The starting design was an 87-residue minibinder with three helices, and the prediction could not settle on how it sat against its target, dihydrofolate reductase from Sciscionella.

Target sequence: MTEIGLVAAVAENGVLGDRGGMPWKLPGDLARFKRFTLGHPIIMGRRTFESIGRPLPGRRNLVLSMGSGDPRVEWFSSLDQAVAAAGPGRAFVIGGATVYRAALPFADLVHLTRVHASPEGDTVWEPDLSAFTLAESTRYTEDEIPCTVELYRR

Starting binder: EEEEKKELTEEEKKELVKEAKELKKRSIAFFDAIEKGENKEKLSKEGKKERDELKKEAKKMFDILLKNGLSYEGGLSYILLYLYFYN

Modelled complex:
């Protein structure tokens, strides 16, 4: 059984920071992202992978696309196939918006960074977390922009 | 007029994005070379110098892109991840 987690950062105005581009500079949040995902399969859309430009080290990279590509990562045509390939344990969805929206109904946990700013941005995502319980909430002020990292579980 | 000095033209923005994409390509090539190298755990003096130069360039370019609303371009966020946390 695969436990599905989402790792995302959203501004107060709903602007989404996916891992291919972010309208903020939060080194602390990058460190937390690394800590959460290292050693676990990560699932992402093709655009997010291409924006990154190479596989993230220390973890399996599972990329959703109708075609194949870079042989250093694993390619799947659907979320269900990627989750099955991830196998038992925890797998993390790391973006983009289309993949977050598709995965949220099946997610067991959500690591959500609330970025306390309202930057300009093209992509907006306001997840419906009403089915989850807020298990942890920690405010960080170590970076130039304060943020609150929340853990939602169900 | 003073406010115009703070804003880039569309041509200037396109050039910044091009520069950011080139910096990303250089950074990826550097990381690929390190991970293919026999001494993955330890950089040479030349490798450390190149890493530090890329780090400075990436930080500067990211700050410029962020200031101009272009931080979604070029994918430099992941280069910062590698430069700060991948030693």
């Amino acid at each position: 059984m695969t436990e599905i987690g989402l790792v995302a950062a959203v501004a107060e105005n709903g602007v989404l920071g996916d891992r291919g581009g972010m309208p903020w500079k939060l080194p602390g949040d990058l460190a937390r992202f690394k800590r959460f995902t290292l050693g676990h399969p990560i699932i992402m859309g093709r655009r997010t992978f291409e924006s990154i430009g190479r596989p993230l080290p220390g973890r399996r990279n599972l990329v959703l696309s109708m075609g194949s590509g870079d042989p250093r990562v694993e390619w799947f045509s659907s979320l269900d196939q990627a989750v099955a390939a991830a196998g038992p344990g925890r797998a993390f969805v790391i973006g983009g918006a289309t993949v977050y929206r598709a995965a949220l109904p099946f997610a067991d946990l959500v690591h959500l960074t609330r970025v306390h700013a309202s930057p300009e941005g093209d992509t907006v995502w306001e997840p419906d977390l009403s089915a989850f319980t807020l298990a942890e909430s920690t405010r960080y002020t170590e970076d130039e922009i304060p943020c609150t990292v929340e853990l939602y579980r169900r | 007029e003073e406010e115009e000095k703070k804003e880039l033209t569309e041509e200037e923005k396109k050039e910044l994005v091009k520069e950011a994409k080139e910096l990303k390509k250089r950074s990826i090539a550097f990381f690929d070379a390190i991970e293919k190298g026999e001494n993955k755990e330890k950089l040479s003096k030349e490798g450390k110098k190149e890493r530090d130069e890329l780090k400075k360039e990436a930080k500067k370019m990211f700050d410029i892109l962020l200031k101009n609303g272009l931080s979604y371009e070029g994918g430099l966020s992941y280069i910062l991840l590698y430069l700060y946390f991948y030693n």

Every structure and outcome here reflects a computed view of the interface, not a laboratory measurement. Mutations always refer to the binder, and each trial applied a pair of them to the running best.

Trial 1 made K24I in helix 1 and F85L in helix 3, where neither original residue had reliable contacts. The variant ranked worse and was dropped. Its placement was also uncertain, so the structure offered no explanation.

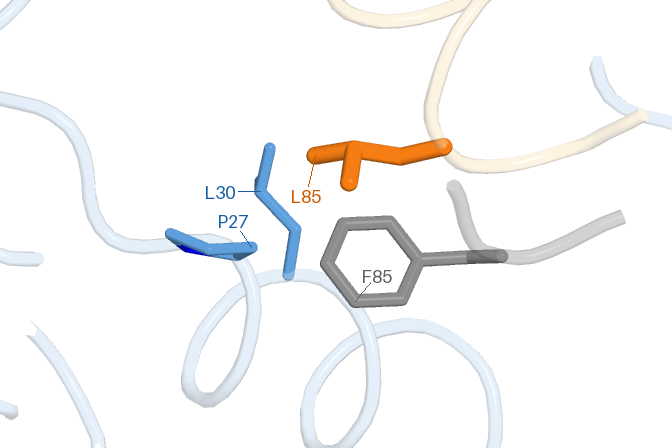
F85L near target P27 and L30, with the old binder laid onto the new pose, the old side chain gray, the new one orange and target residues blue. Here and below, any dashes link polar atoms that lie close in one sampled model; the discussion ignores those that don't recur across predictions.

Trial 2 combined L66K in helix 2 with Y82F in helix 3, again with no known partners to lose. The pair was predicted to be harmless but no help, and the starting design stayed. Adding a charge and removing a hydroxyl left the binder unplaced.

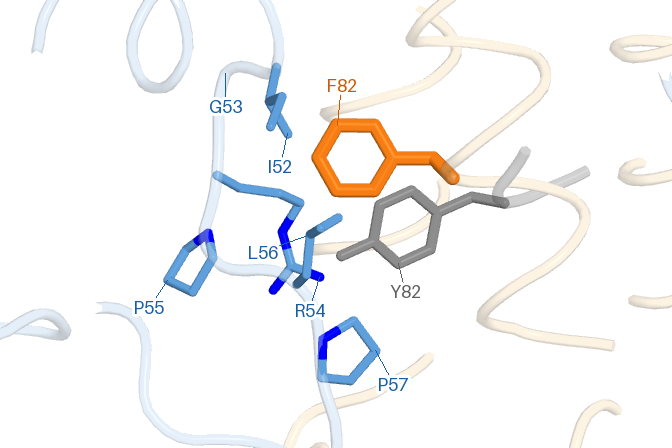
Y82F beside the target stretch from I52 to P57.

Trial 3 replaced two tyrosines of still undefined role, with Y72G in the loop before helix 3 and Y78P within that helix. It underperformed the start in silico. No dependable pose emerged, though glycine may have loosened the loop and proline tends to disrupt helices.

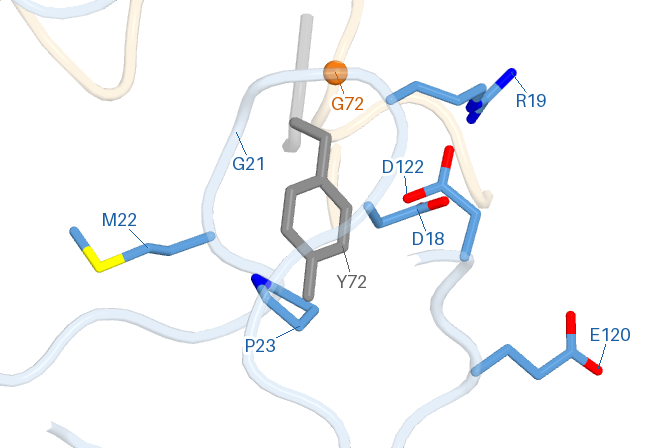
Y72G with target D18, G21, P23 and E120.

Trial 4 put S77Y and Y82L into helix 3, at positions with no assignable contacts. This design came out ahead in the prediction and became the running best. The binder now had a defined seat: Y77 lay against target M22, W24 and L30, and L82 against target I52, R54 and L56. The helix plausibly gained a hold on two largely nonpolar patches, although the mutations' shares could not be separated.

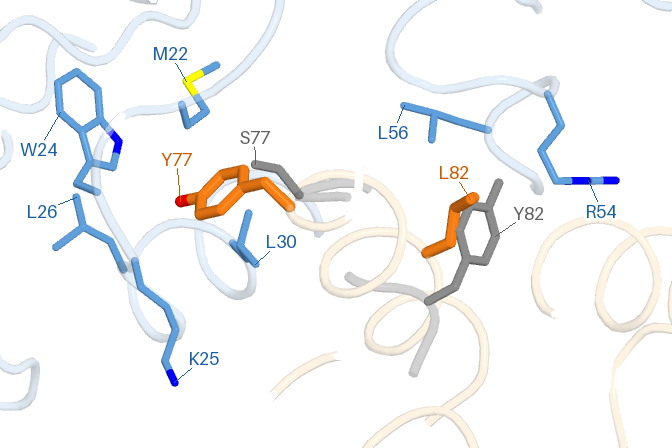
S77Y and Y82L with target M22, W24, L30, R54 and L56.

Trial 5 tried K24S and L80F. The lysine had hydrogen-bonded to the backbone of target S51, while the leucine only grazed target L30. The result ranked far worse than the running best, and the binder could no longer be placed reliably. Serine was probably too short to reach the backbone, and phenylalanine may have crowded helix 3.

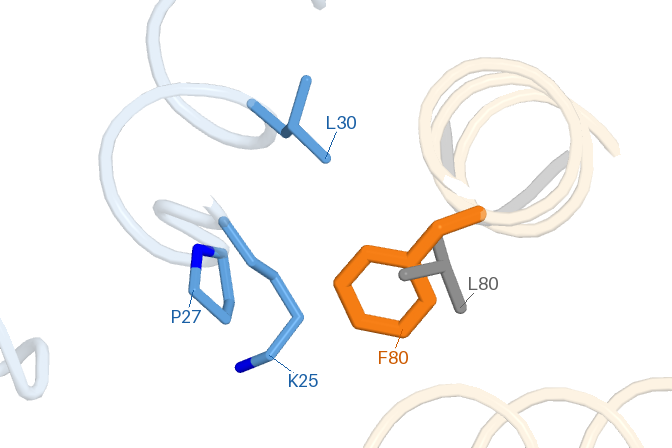
L80F near target K25, P27 and L30.

In trial 6, L66M altered a leucine resting on target P23, and Y78F a tyrosine resting on target S51 and I52. The pair was predicted to diminish binding and was set aside. M66 met target W24, and F78 added target G20 and M22 to its old partners, but binder S71 lost its hydrogen bond to the target M22 backbone. The extra packing perhaps could not repay that loss.

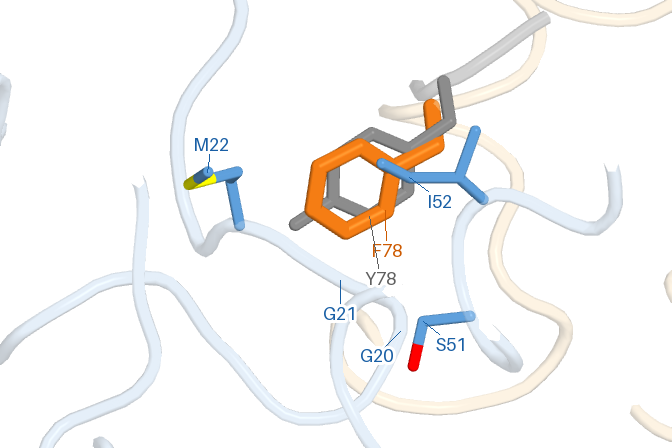
Y78F among target G20, M22, S51 and I52.

Trial 7 removed two charges from helix 1 through K24L and D32N. K24 had bonded to the target S51 backbone, and D32 had formed salt bridges with target R54 and R72. The variant fell far behind in the prediction and lost its defined pose. A leucine side chain cannot donate a hydrogen bond, and asparagine cannot offset an arginine's charge, so either change could have unmoored the helix.

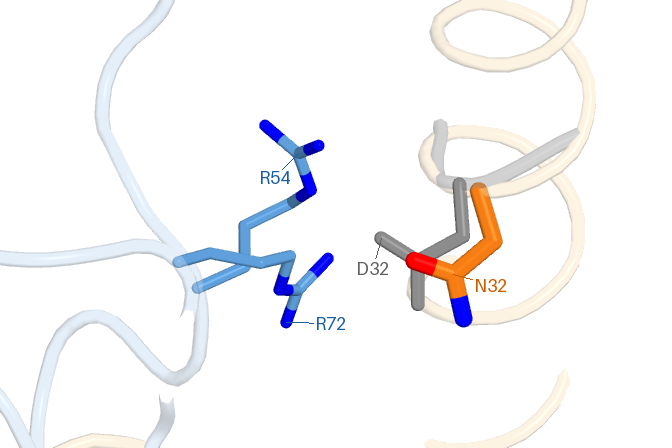
D32N with target R54 and R72, the variant laid onto the earlier design's pose.

Trial 8 brought K59D in helix 2 and Y84N in helix 3. K59 had just brushed target K25; Y84 had covered target P27, L30 and A31, its backbone bonding to target K34. The design ranked far better and took over as the running best. N84 retained the L30 contact and the backbone bond, D59 still only skimmed K25, and binder L80 now leaned on that lysine. Removing the bulky ring may have let helix 3 settle, and the charge reversal may have eased repulsion from K25.

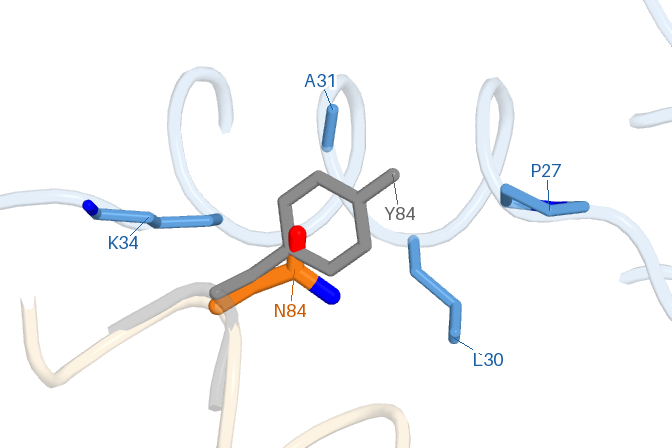
Y84N with target P27, L30, A31 and K34.

Trial 9 changed two loop residues, with Y72E and Y86V. Y72 had nestled among target G17, D18, G21, P23 and G121, while Y86 had bonded to target R54 and lain on P57. The pair was predicted to be harmful and was not kept. E72 sat near the like charge of target D122, V86 found no lasting partner, and binder L80 left target K25. Repulsion and lost aromatic packing likely outweighed new salt bridges from binder E35 to target R54 and R72.

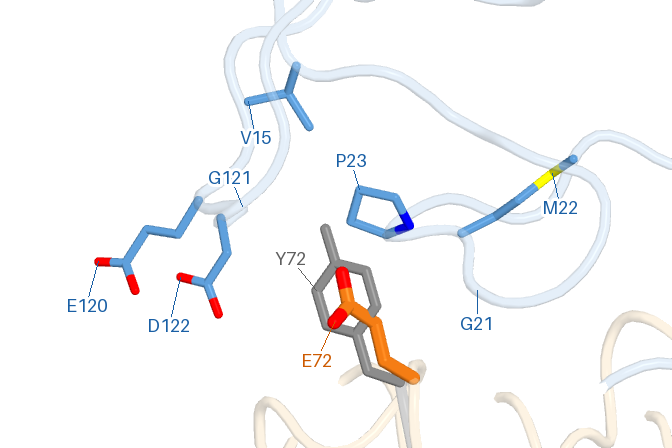
Y72E near target G21, P23, G121 and D122.

Trial 10 paired F31H, at a helix 1 ring lying against target R54, with L82P, at the leucine touching target I52, R54 and L56. It underperformed badly in silico. H31 stayed on R54, but P82 made no consistent contact, and binder L81 and Y86 came off target L56 and P57, respectively. That spread of losses suggested that proline distorted helix 3.

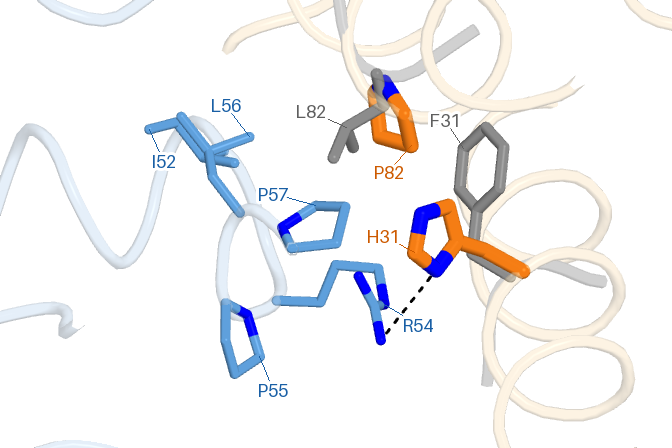
L82P and F31H with target I52, R54, L56 and P57.

Trial 11 introduced two glutamines, L66Q and F85Q. L66 had contacted target P23 and W24, and F85 had sat among target F33, K34, L56, P57 and R59. The pair was predicted to boost binding and was carried forward. Q66 hydrogen-bonded to target E144 and the P23 backbone; Q85 held on to F33, K34 and P57 and bonded to R59. Binder N39 also engaged target P57 and the G58 backbone, and binder E41 reached target L38. These gains apparently outweighed some lost packing by binder L81 and L82 and the lost bond from binder S71 to target M22.

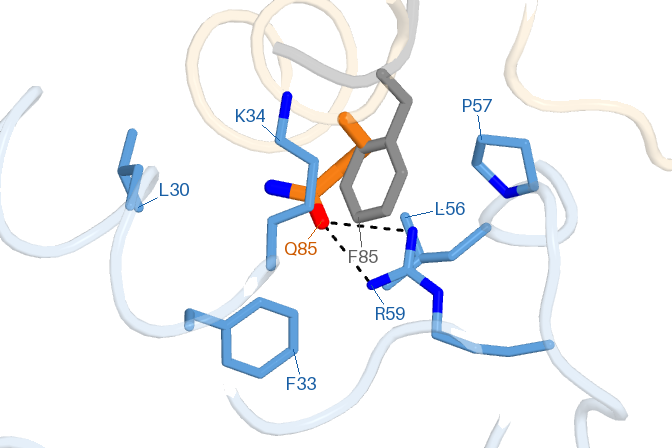
F85Q among target F33, K34, P57 and R59.

Trial 12 made I28L, where isoleucine had rested on target G53 and R54, and E41D, where glutamate had lain along target L38 and P57. The variant ranked far worse than the running best. L28 kept the same partners, but D41 had no stable contact, binder N39 let go of target P57 and G58, and binder D63 approached the like-charged target E144. Aspartate may have been too short to hold its loop in place, though leucine's different shape could also have shifted helix 1.

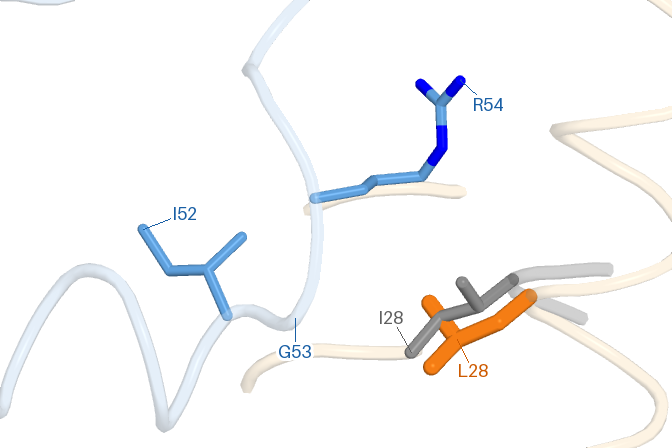
I28L beside target I52, G53 and R54.

Trial 13 combined K24R with the reversion Q85F. K24 had bonded to the target S51 backbone, and Q85 had touched target F33, K34 and P57 while bonding to R59. The prediction put this variant far behind. R24 reached the backbones of target E50 and S51, and F85 regained its earlier packing, but the R59 hydrogen bond vanished, along with contacts from binder N39 and E41 to target P57, G58 and L38. Those loop contacts had arrived with Q85, hinting that glutamine supported them.

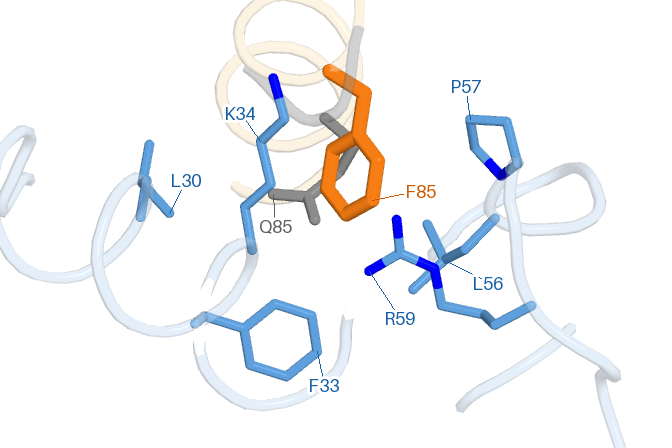
Q85F with target F33, K34, L56, P57 and R59.

Trial 14 tested S71E and L82M. The serine had tucked against target P23 and bonded to its backbone, and the leucine had leaned on target R54. Predicted binding diminished sharply. M82 still met R54, but E71 merely grazed target D18, and binder I28, N39 and E41 each lost contacts. Glutamate probably fitted poorly where the small serine had approached the backbone, and may have displaced the binder more widely.

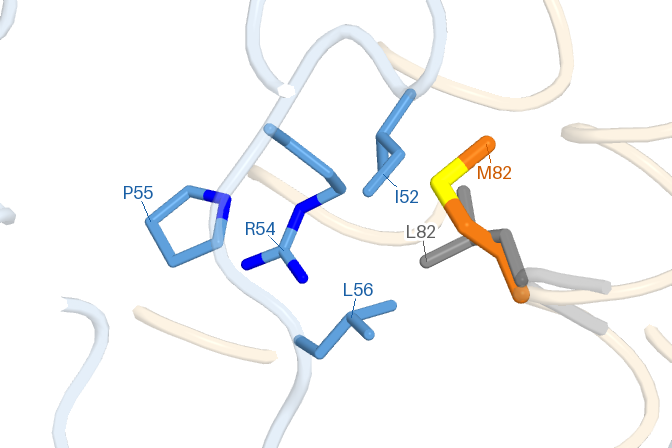
L82M near target I52, R54, P55 and L56.

Trial 15 made Y78H, at a ring spanning target G20, G21, S51 and I52, and N87T, at the terminal residue bonded to target K34. It ranked worse and was discarded. H78 kept only S51 and I52, T87 scarcely reached K34, and binder Q66 and N84 lost their bonds to target E144 and K34, respectively. Both replacements may have been too short for their sites.

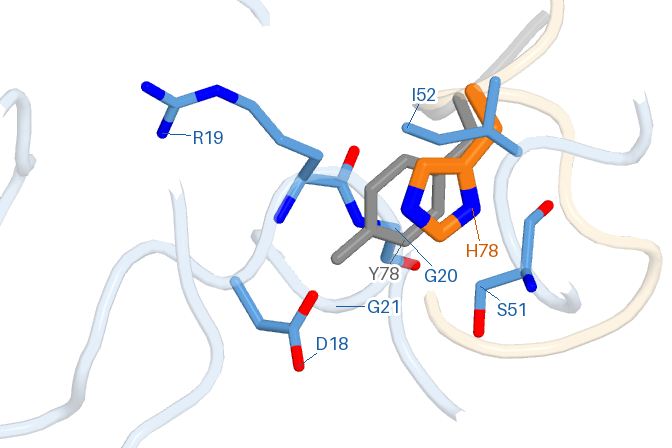
Y78H among target G20, G21, S51 and I52.

Trial 16 joined Q66N to the reversion L82Y. Q66 had bonded to target E144 and the P23 backbone, and L82 had contacted target R54. The pair was predicted to be very harmful. Y82 touched target I52 and R54, but N66 had no persistent partner, and binder I28, F62 and Y77 lost packing. Asparagine, one methylene shorter, likely could not span glutamine's hydrogen bonds, and the larger tyrosine may have nudged its neighbors away.

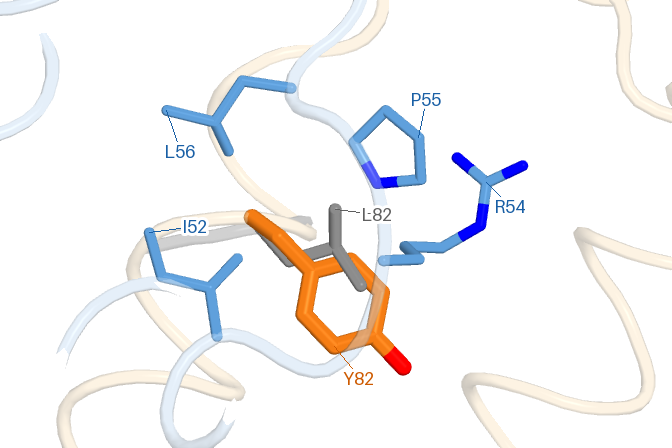
L82Y beside target I52, R54, P55 and L56.

The best design overall came from trial 11 and carried K59D, L66Q, S77Y, Y82L, Y84N and F85Q. It ranked far better than the start, with a confidently predicted interface.

Final binder: EEEEKKELTEEEKKELVKEAKELKKRSIAFFDAIEKGENKEKLSKEGKKERDELKKEADKMFDILQKNGLSYEGGLYYILLLLNQYN

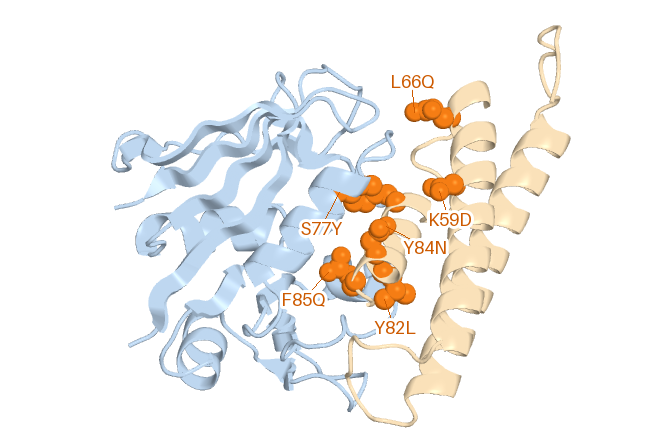
The final complex, with the target pale blue, the binder pale orange and side chains that differ from the start as orange spheres.

Because mutations came in pairs, preferences at single positions remain inferences. The predictions favor a binder whose helix 3 supplies the central packing: tyrosines at 77 and 78 against the target's G20 to M22 loop, with Y78 extending to target S51 and I52, and leucines at 80 to 82 against target K25, L30, F33, I52 and R54. Target R54 appears to want both nonpolar cover, from binder I28, F31 and L82, and acidic partners, from binder D32 and E35. Target K25 likewise sits against binder F62 and pairs with binder D63.

Around that center, the predictions favor polar side chains of suitable reach: lysine at 24 for the target S51 backbone, glutamine at 66 and serine at 71 for the target P23 backbone, glutamine at 85 for target R59, and asparagine at 87 for target K34. They also favor a compact asparagine at 84, tyrosines at 72 and 86, and the binder's N39 and E41 seated by target P57. The changes to avoid, by the same predictions, are prolines in helix 3, acids at 71 or 72, neutralizing position 32, shortening 41 or 66, and replacing binder K24, Y78 or L82, even with a close chemical relative.